The starting design is a 122-residue nanobody (VHH) directed against a BrnT family toxin, on which it has no confidently predicted position. All structures, and every gain, loss or tie described here, are computational estimates rather than measurements.

Target sequence: MKVETTLYGIRFEWDSEKAATNLRKHGVSFEIAREAFFDPFVRVVEASGENEARDALIGMTREGRLLFVVHIEHTDEIFRLISARPATVAERRLYEDG

Starting nanobody: QVQLQESGGGLVQAGGSLRLSCAASGTGFRIIVMGWYRQAPGKERELVASILRNGLTLYADSVKGRFTISRDNAKNTVYLQMNSLKPEDTAVYYCAVYASYEDDPGVVYEYWGQGTQVTVSS

The predicted pose of the binder on its target:
Amino acid sequence: MKVETTLYGIRFEWDSEKAATNLRKHGVSFEIAREAFFDPFVRVVEASGENEARDALIGMTREGRLLFVVHIEHTDEIFRLISARPATVAERRLYEDG
Amino acid sequence: QVQLQESGGGLVQAGGSLRLSCAASGTGFRIIVMGWYRQAPGKERELVASILRNGLTLYADSVKGRFTISRDNAKNTVYLQMNSLKPEDTAVYYCAVYASYEDDPGVVYEYWGQGTQVTVSS
């Protein structure tokens, strides 16, 4: 089932079953994952293959969790969340190296 | 209190260009998201473009490739460069700002401009 939400005027969408699976596997809700998009120090990392527009970011939530978030800029002004998890040590170093 | 001042609208021929500006004034706030919305007569207001403070952008499909949103952090100003304008772009354009205050950063406020008319003649 598709969930659509808005945070600070920015639209996000995701599949509710994928969100539930992500929460069980990684301890990260997609509601919290949206916050990483607003981190002023976010690191955007290319994650797409030849036929995909998938991107990833490394960003901090408001409560200080550093996340790795895979997403797609879906058609017409919406971000689709695919997965979200805590950043690895290597990803934290990439984020901190600026 | 954040106040928004929009400018740059007007009448233009199809194929022409306009640049909209929206300046946010006030003290003690931090802008999180700035954006442009538009409303044509008899239609609902729709997002045109948004820019997050980290530079991420979103565009309506109908304007991709023709419009560019940008921001000047020193001036707290957002711009919308509108190229290759079409009669369908005729609308009132509204600036929207999401901001928090430094002494209560957990609460985010939504501010809107008064709107500026853009008219594209064929």

Residues are numbered sequentially along each chain, not by an antibody scheme. Each round makes substitutions in the nanobody and compares the result with the parent, the best design so far.

## Round 1

Together, p.Tyr59Ser in CDR2 and p.Tyr98His in CDR3 score below the starting design. Both shrink an aromatic side chain, but neither design has a reliable pose, so contacts cannot explain the decline.

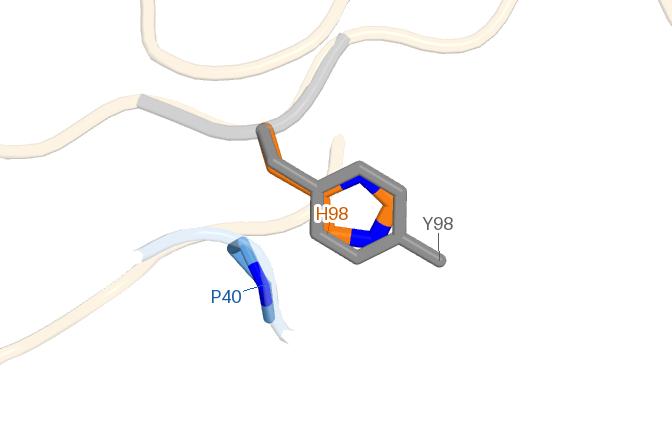
Close-up of p.Tyr98His with target Pro40, the old binder overlaid on the new pose; in all close-ups, old side chains are gray, new ones orange and target residues blue. In every panel, a dashed line is a polar contact in that particular model; only those that persist from model to model count as bonds in the text.

## Round 2

The CDR2 substitution p.Ser50Leu is expected to hurt. A small hydroxyl side chain becomes a larger hydrophobic one, and the binder's placement remains uncertain.

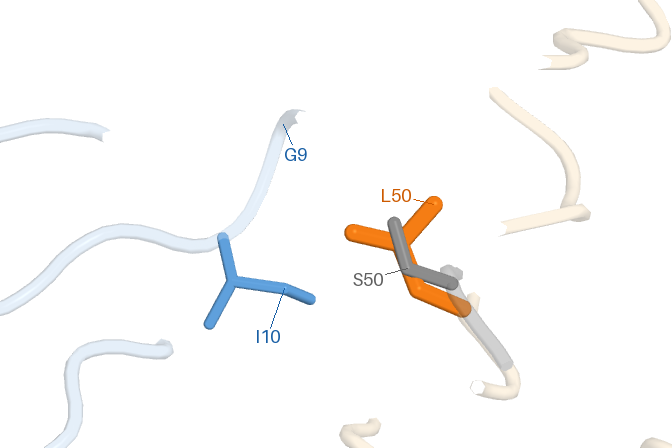
p.Ser50Leu with target Gly9 and Ile10.

## Round 3

The CDR2 pair p.Arg53Lys and p.Leu58Glu is inferior by the score. It keeps one positive charge and adds a negative one, again without a dependable pose to interpret.

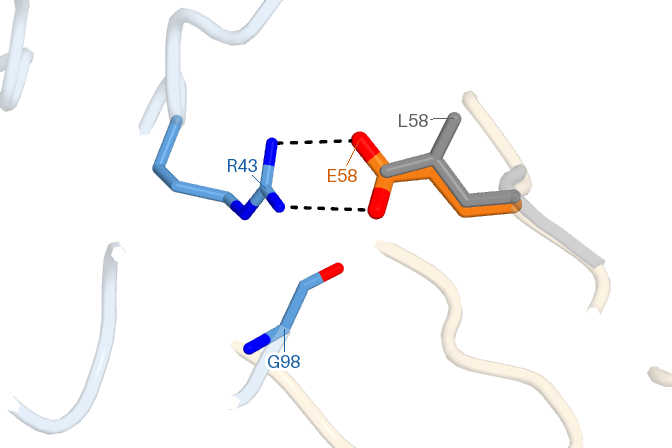
p.Leu58Glu with target Arg43 and Gly98, the old binder overlaid on the new pose.

## Round 4

With p.Asn54Gly in CDR2, the modelled interaction gets much stronger. A confident pose appears, with Gly54 just grazing the target loop at Asp39, Pro40 and Val42. Such light contact suggests that glycine helps by making room, or by letting CDR2 turn in a way asparagine resists. This variant becomes the parent.

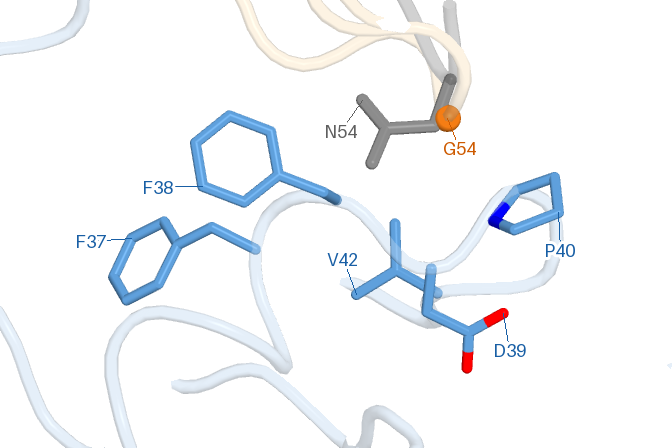
p.Asn54Gly with target Phe37, Phe38, Asp39, Pro40 and Val42.

## Round 5

Combining p.Leu56Ile in CDR2 with p.Val108Glu in CDR3 scores above the parent. Leu56 rested on target Phe37, whereas Ile56 also reaches Val42, Val44 and Phe79, a hydrophobic patch that may suit its different branching. Val108 lay against target Tyr8; Glu108 keeps that contact, adds Leu7 and hydrogen-bonds to the Tyr8 backbone. Binder Val33 now meets Tyr8 too. The two contributions cannot be separated, and both substitutions carry forward.

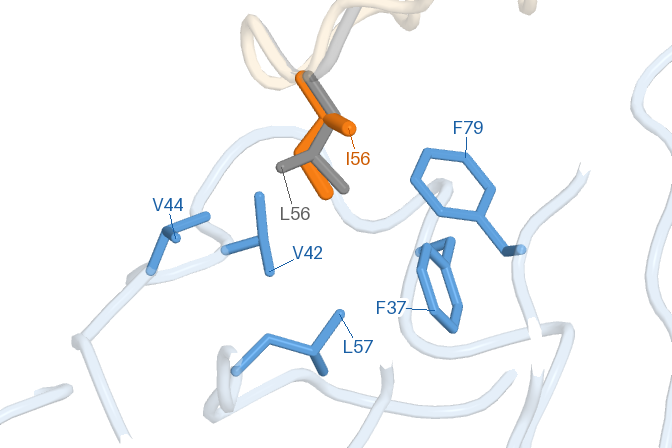
p.Leu56Ile with target Phe37, Val42, Val44, Leu57 and Phe79.

## Round 6

The CDR3 substitution p.Ser100Ala leaves the score essentially unchanged. Either residue only brushes target Tyr8, so the hydroxyl appears to add little. The parent is retained.

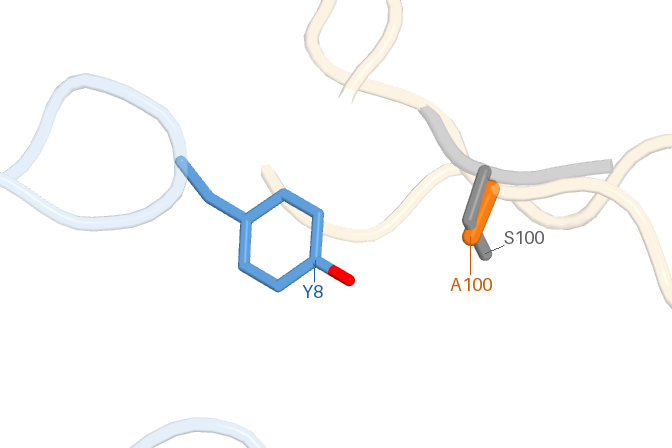
p.Ser100Ala with target Tyr8.

## Round 7

The CDR3 pair p.Tyr98His and p.Glu108Val is far inferior by the score. Tyr98 lay against target Tyr8 and Gly9; histidine gives up Gly9 but gains a hydrogen bond to the Tyr8 backbone. Valine cannot make Glu108's bond to that backbone and loses target Leu7, while binder Val33 parts from Tyr8. The histidine's new bond evidently does not compensate.

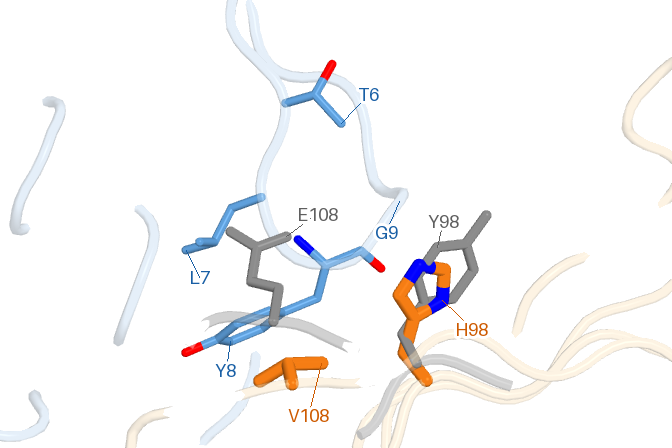
p.Glu108Val and p.Tyr98His with target Thr6, Leu7, Tyr8 and Gly9.

## Round 8

Pairing p.Thr57Ser in CDR2 with p.Glu108Val makes the modelled interaction much weaker. Thr57 only skimmed target Glu73 and Phe79, and serine skims Phe79 alone. The Leu7 contact, the backbone hydrogen bond and Val33's contact with target Tyr8 disappear again. These shared losses implicate the removal of Glu108, although neither round isolates it.

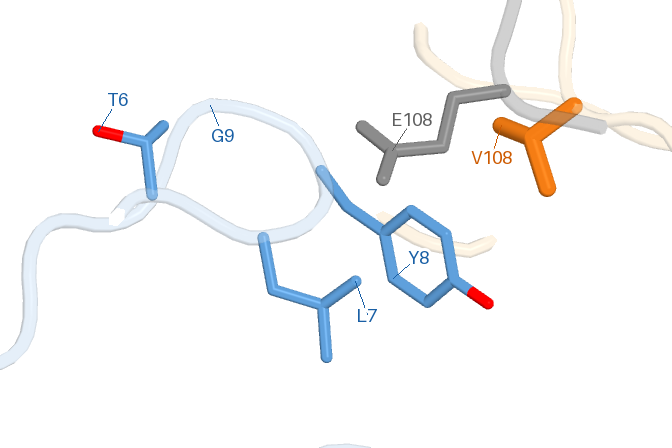
p.Glu108Val with target Thr6, Leu7, Tyr8 and Gly9.

## Round 9

In CDR1, p.Ile32Lys with p.Val33Ala is expected to hurt. Both original residues pressed against target Tyr8 and Phe38, with Val33 also reaching Ile10. Lys32 keeps only Tyr8, and Ala33 only Ile10. A charged side chain and a shortened one probably cover this aromatic surface less well.

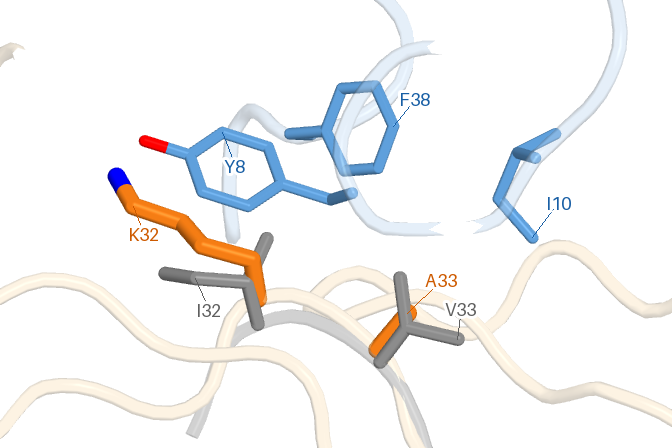
p.Val33Ala and p.Ile32Lys with target Tyr8, Ile10 and Phe38.

## Round 10

On its own, p.Leu58Gly scores far below the parent. Leu58 lay across the target strand residues Glu73, Glu77 and Phe79, and without its side chain the pose becomes uncertain. This suggests that position 58 is an anchor.

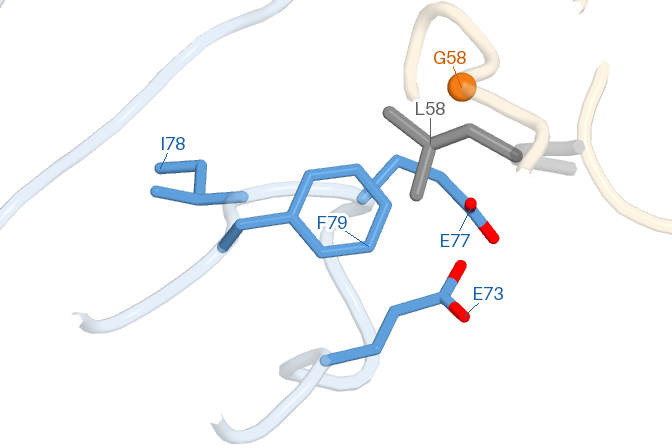
p.Leu58Gly with target Glu73, Glu77, Ile78 and Phe79.

## Round 11

With p.Val33Ile and p.Glu108Trp, the modelled interaction gets much weaker. Val33 fitted against target Tyr8, Ile10 and Phe38, and Glu108 held the Leu7–Tyr8 segment, but the variant has no reliable placement. Either added bulk or the loss of the hydrogen-bonding carboxylate could be responsible.

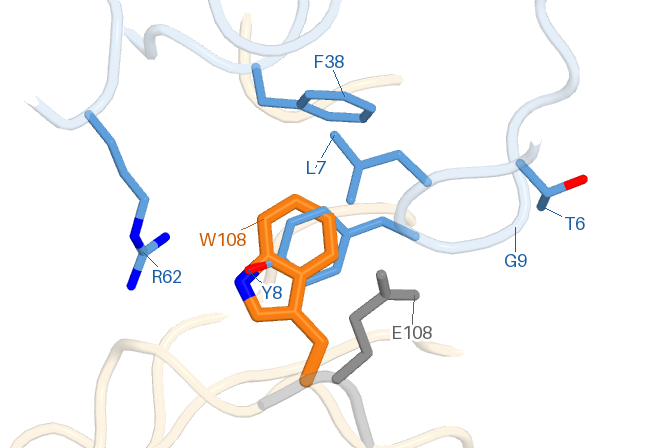
p.Glu108Trp, overlaid on the earlier design's pose, with target Leu7, Tyr8, Gly9, Phe38 and Arg62.

## Round 12

The combination of p.Arg53Tyr and p.Leu58Phe is expected to hurt greatly. In the parent, Arg53 hydrogen-bonds to the backbone of target Phe38 and leans on Pro40, while Leu58 covers Glu73, Glu77 and Phe79. With aromatic rings at both positions, no dependable pose remains to show which is at fault.

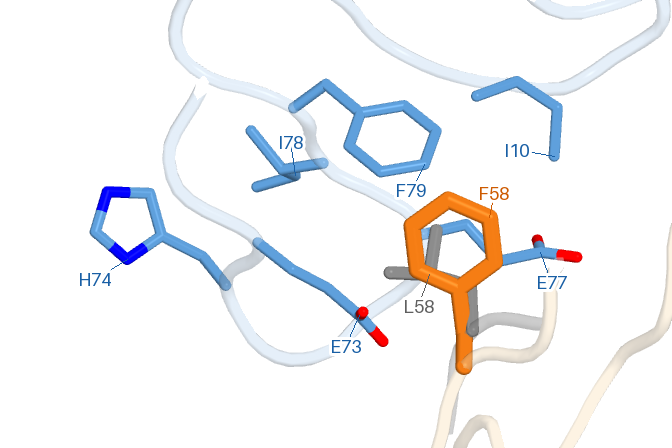
p.Leu58Phe with target Ile10, Glu73, Glu77, Ile78 and Phe79.

## Round 13

A variant carrying p.Ser50Gly and p.Leu58Phe is far inferior by the score. Its pose is also unresolved. Ser50 made only marginal contact with target Ile10, so the recurring phenylalanine is the likelier cause, perhaps because its rigid ring fits poorly where leucine lay.

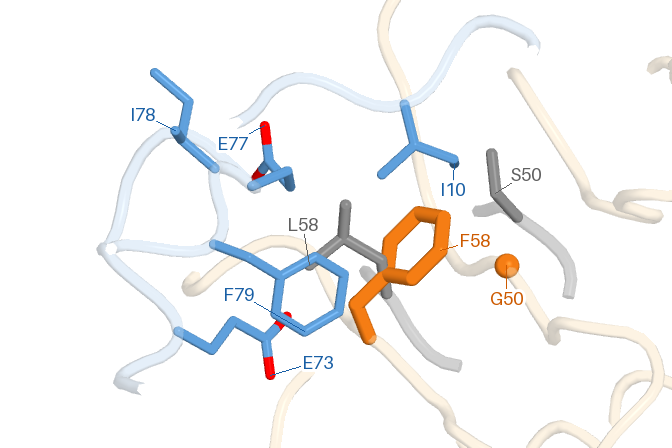
p.Leu58Phe and p.Ser50Gly with target Ile10, Glu73, Glu77, Ile78 and Phe79.

## Round 14

Together, p.Ile32His and p.Leu58Asn score far below the parent. His32 keeps target Tyr8 but loses Phe38, and Asn58 keeps Glu77 but loses Glu73 and Phe79. Each polar replacement gives up a target phenylalanine, consistent with a preference for hydrophobic side chains, though their effects are confounded.

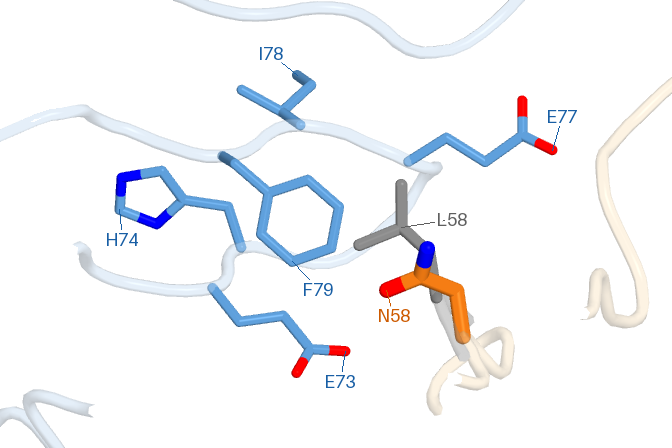
p.Leu58Asn with target Glu73, His74, Glu77, Ile78 and Phe79.

## Round 15

The pair p.Arg53Tyr and p.Tyr98Trp scores about level with the parent, which stays. Tyr53 retains target Pro40 without arginine's bond to the Phe38 backbone, and Trp98 covers target Tyr8 and Gly9 as tyrosine did. Unless the effects cancel, that bond is dispensable and position 98 accepts a larger ring.

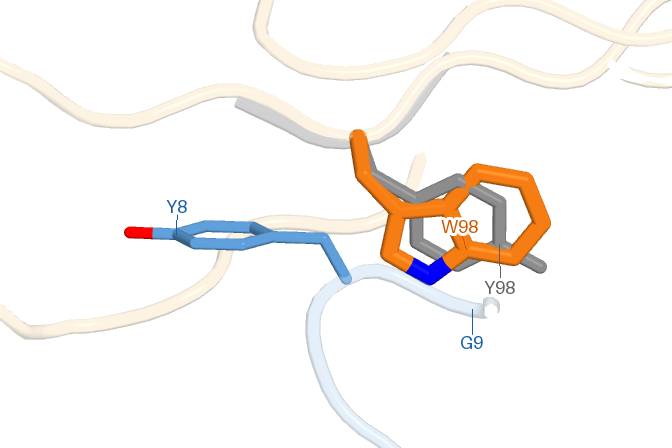
p.Tyr98Trp with target Tyr8 and Gly9.

## Round 16

Introducing p.Ser50Gly with p.Tyr98Phe makes no appreciable difference to the score, and neither is kept. Gly50 loses serine's faint contact with target Ile10. Phe98 still covers Tyr8 and Gly9, suggesting that the ring matters more than the hydroxyl. Both partners of p.Leu58Phe have now appeared in neutral variants, which further implicates Phe58 in rounds 12 and 13.

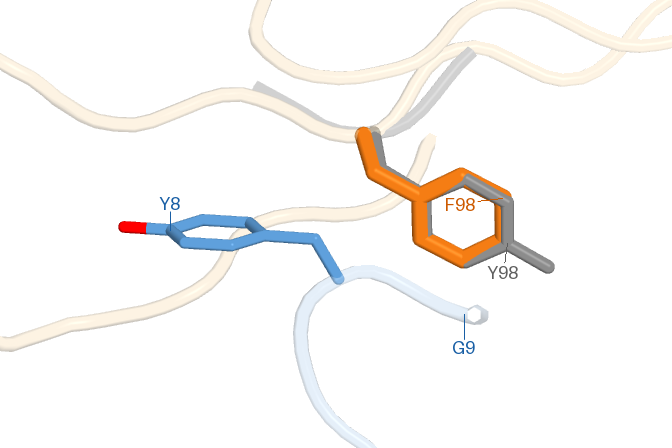
p.Tyr98Phe with target Tyr8 and Gly9.

## Round 17

Alone, p.Leu58His makes the modelled interaction much weaker. Yet histidine keeps leucine's contacts, adds target Ile78, and hydrogen-bonds to Glu73 and the backbones of Glu77 and Ile78. Elsewhere, the backbone of binder Pro105 bonds to target Arg62, and binder Val33 loses Tyr8. The contacts do not readily explain so large a decline; burying a polar ring may cost more than its bonds return.

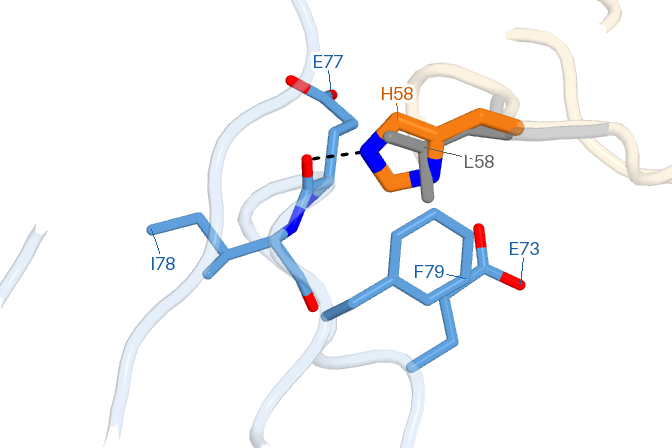
p.Leu58His with target Glu73, Glu77, Ile78 and Phe79.

## Round 18

The pair p.Arg53Gln and p.Leu58Met is superior by the score. Gln53 stays against target Pro40 but lacks the bond to the Phe38 backbone. Met58 keeps Glu73, Glu77 and Phe79 and extends to Ile78, plausibly because a flexible, nonpolar chain can follow the strand surface. The gain comes despite binder Asp61 now lying near the similarly charged target Glu77. Neither substitution is tested alone, and both enter the parent.

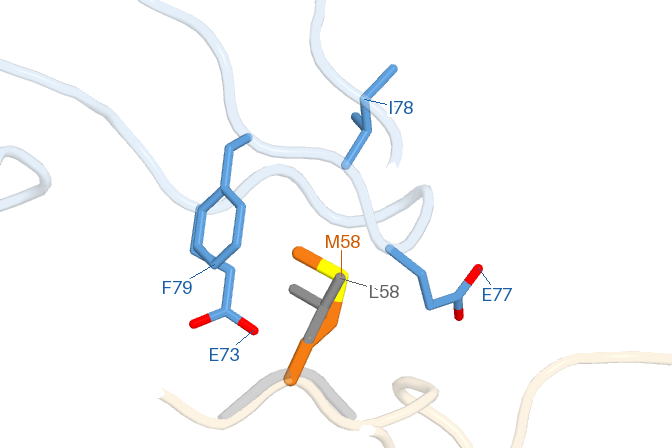
p.Leu58Met with target Glu73, Glu77, Ile78 and Phe79.

## Round 19

In CDR3, p.Tyr98Leu with p.Ser100Arg is expected to hurt severely. The ring that covered target Tyr8 and Gly9 is removed, and a long, charged side chain replaces one that scarcely reached Tyr8. The pose is no longer reliable, and either change could account for this.

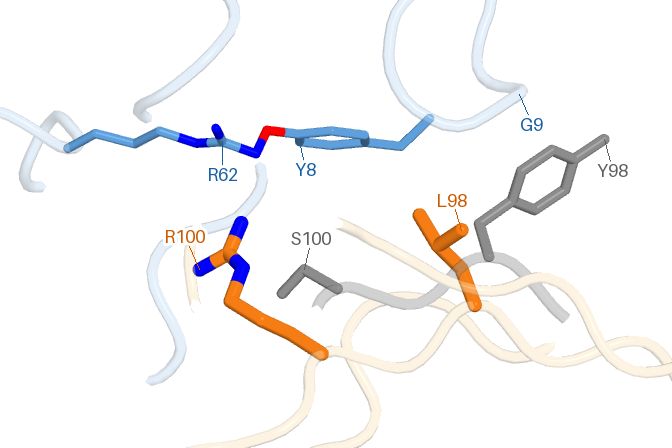
p.Tyr98Leu and p.Ser100Arg with target Tyr8, Gly9 and Arg62.

## Final design and target preferences

The best design is the round 18 variant, carrying p.Arg53Gln, p.Asn54Gly, p.Leu56Ile, p.Leu58Met and p.Val108Glu. It scores far above the start and has a confidently predicted interface.

Final nanobody: QVQLQESGGGLVQAGGSLRLSCAASGTGFRIIVMGWYRQAPGKERELVASILQGGITMYADSVKGRFTISRDNAKNTVYLQMNSLKPEDTAVYYCAVYASYEDDPGVEYEYWGQGTQVTVSS

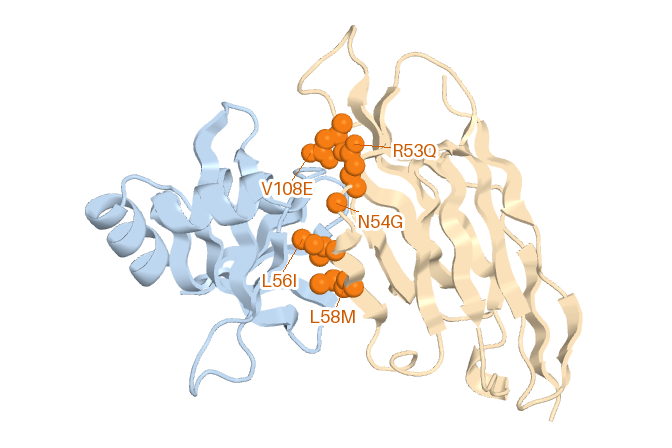
The whole final complex, with the target pale blue, the binder pale orange and side chains that differ from the start as orange spheres.

The predictions favor a largely hydrophobic interface. Binder Ile32, Val33 and Leu52 together cover target Tyr8, Ile10, Phe37 and Phe38, while Ile56 fits against Phe37, Val42, Val44 and Phe79. Glycine is preferred to asparagine at binder position 54, beside the target's Pro40 loop. Position 58 favors a flexible, nonpolar side chain, methionine or leucine, across target Glu73, Glu77 and Phe79, with framework residues Leu47, Ala60 and Asp61 also meeting Glu77.

At the target's Tyr8 loop, the predictions favor tyrosine, phenylalanine or tryptophan at binder position 98, and a glutamate at 108 that bonds to the Tyr8 backbone. Positions 50, 53 and 100 appear more tolerant, although only small residues hold up at 50 and 100.

The models argue against glycine, polar residues or rings at position 58, against losing Glu108, and against uncovering target Phe38. Extra hydrogen bonds alone do not ensure stronger predicted binding.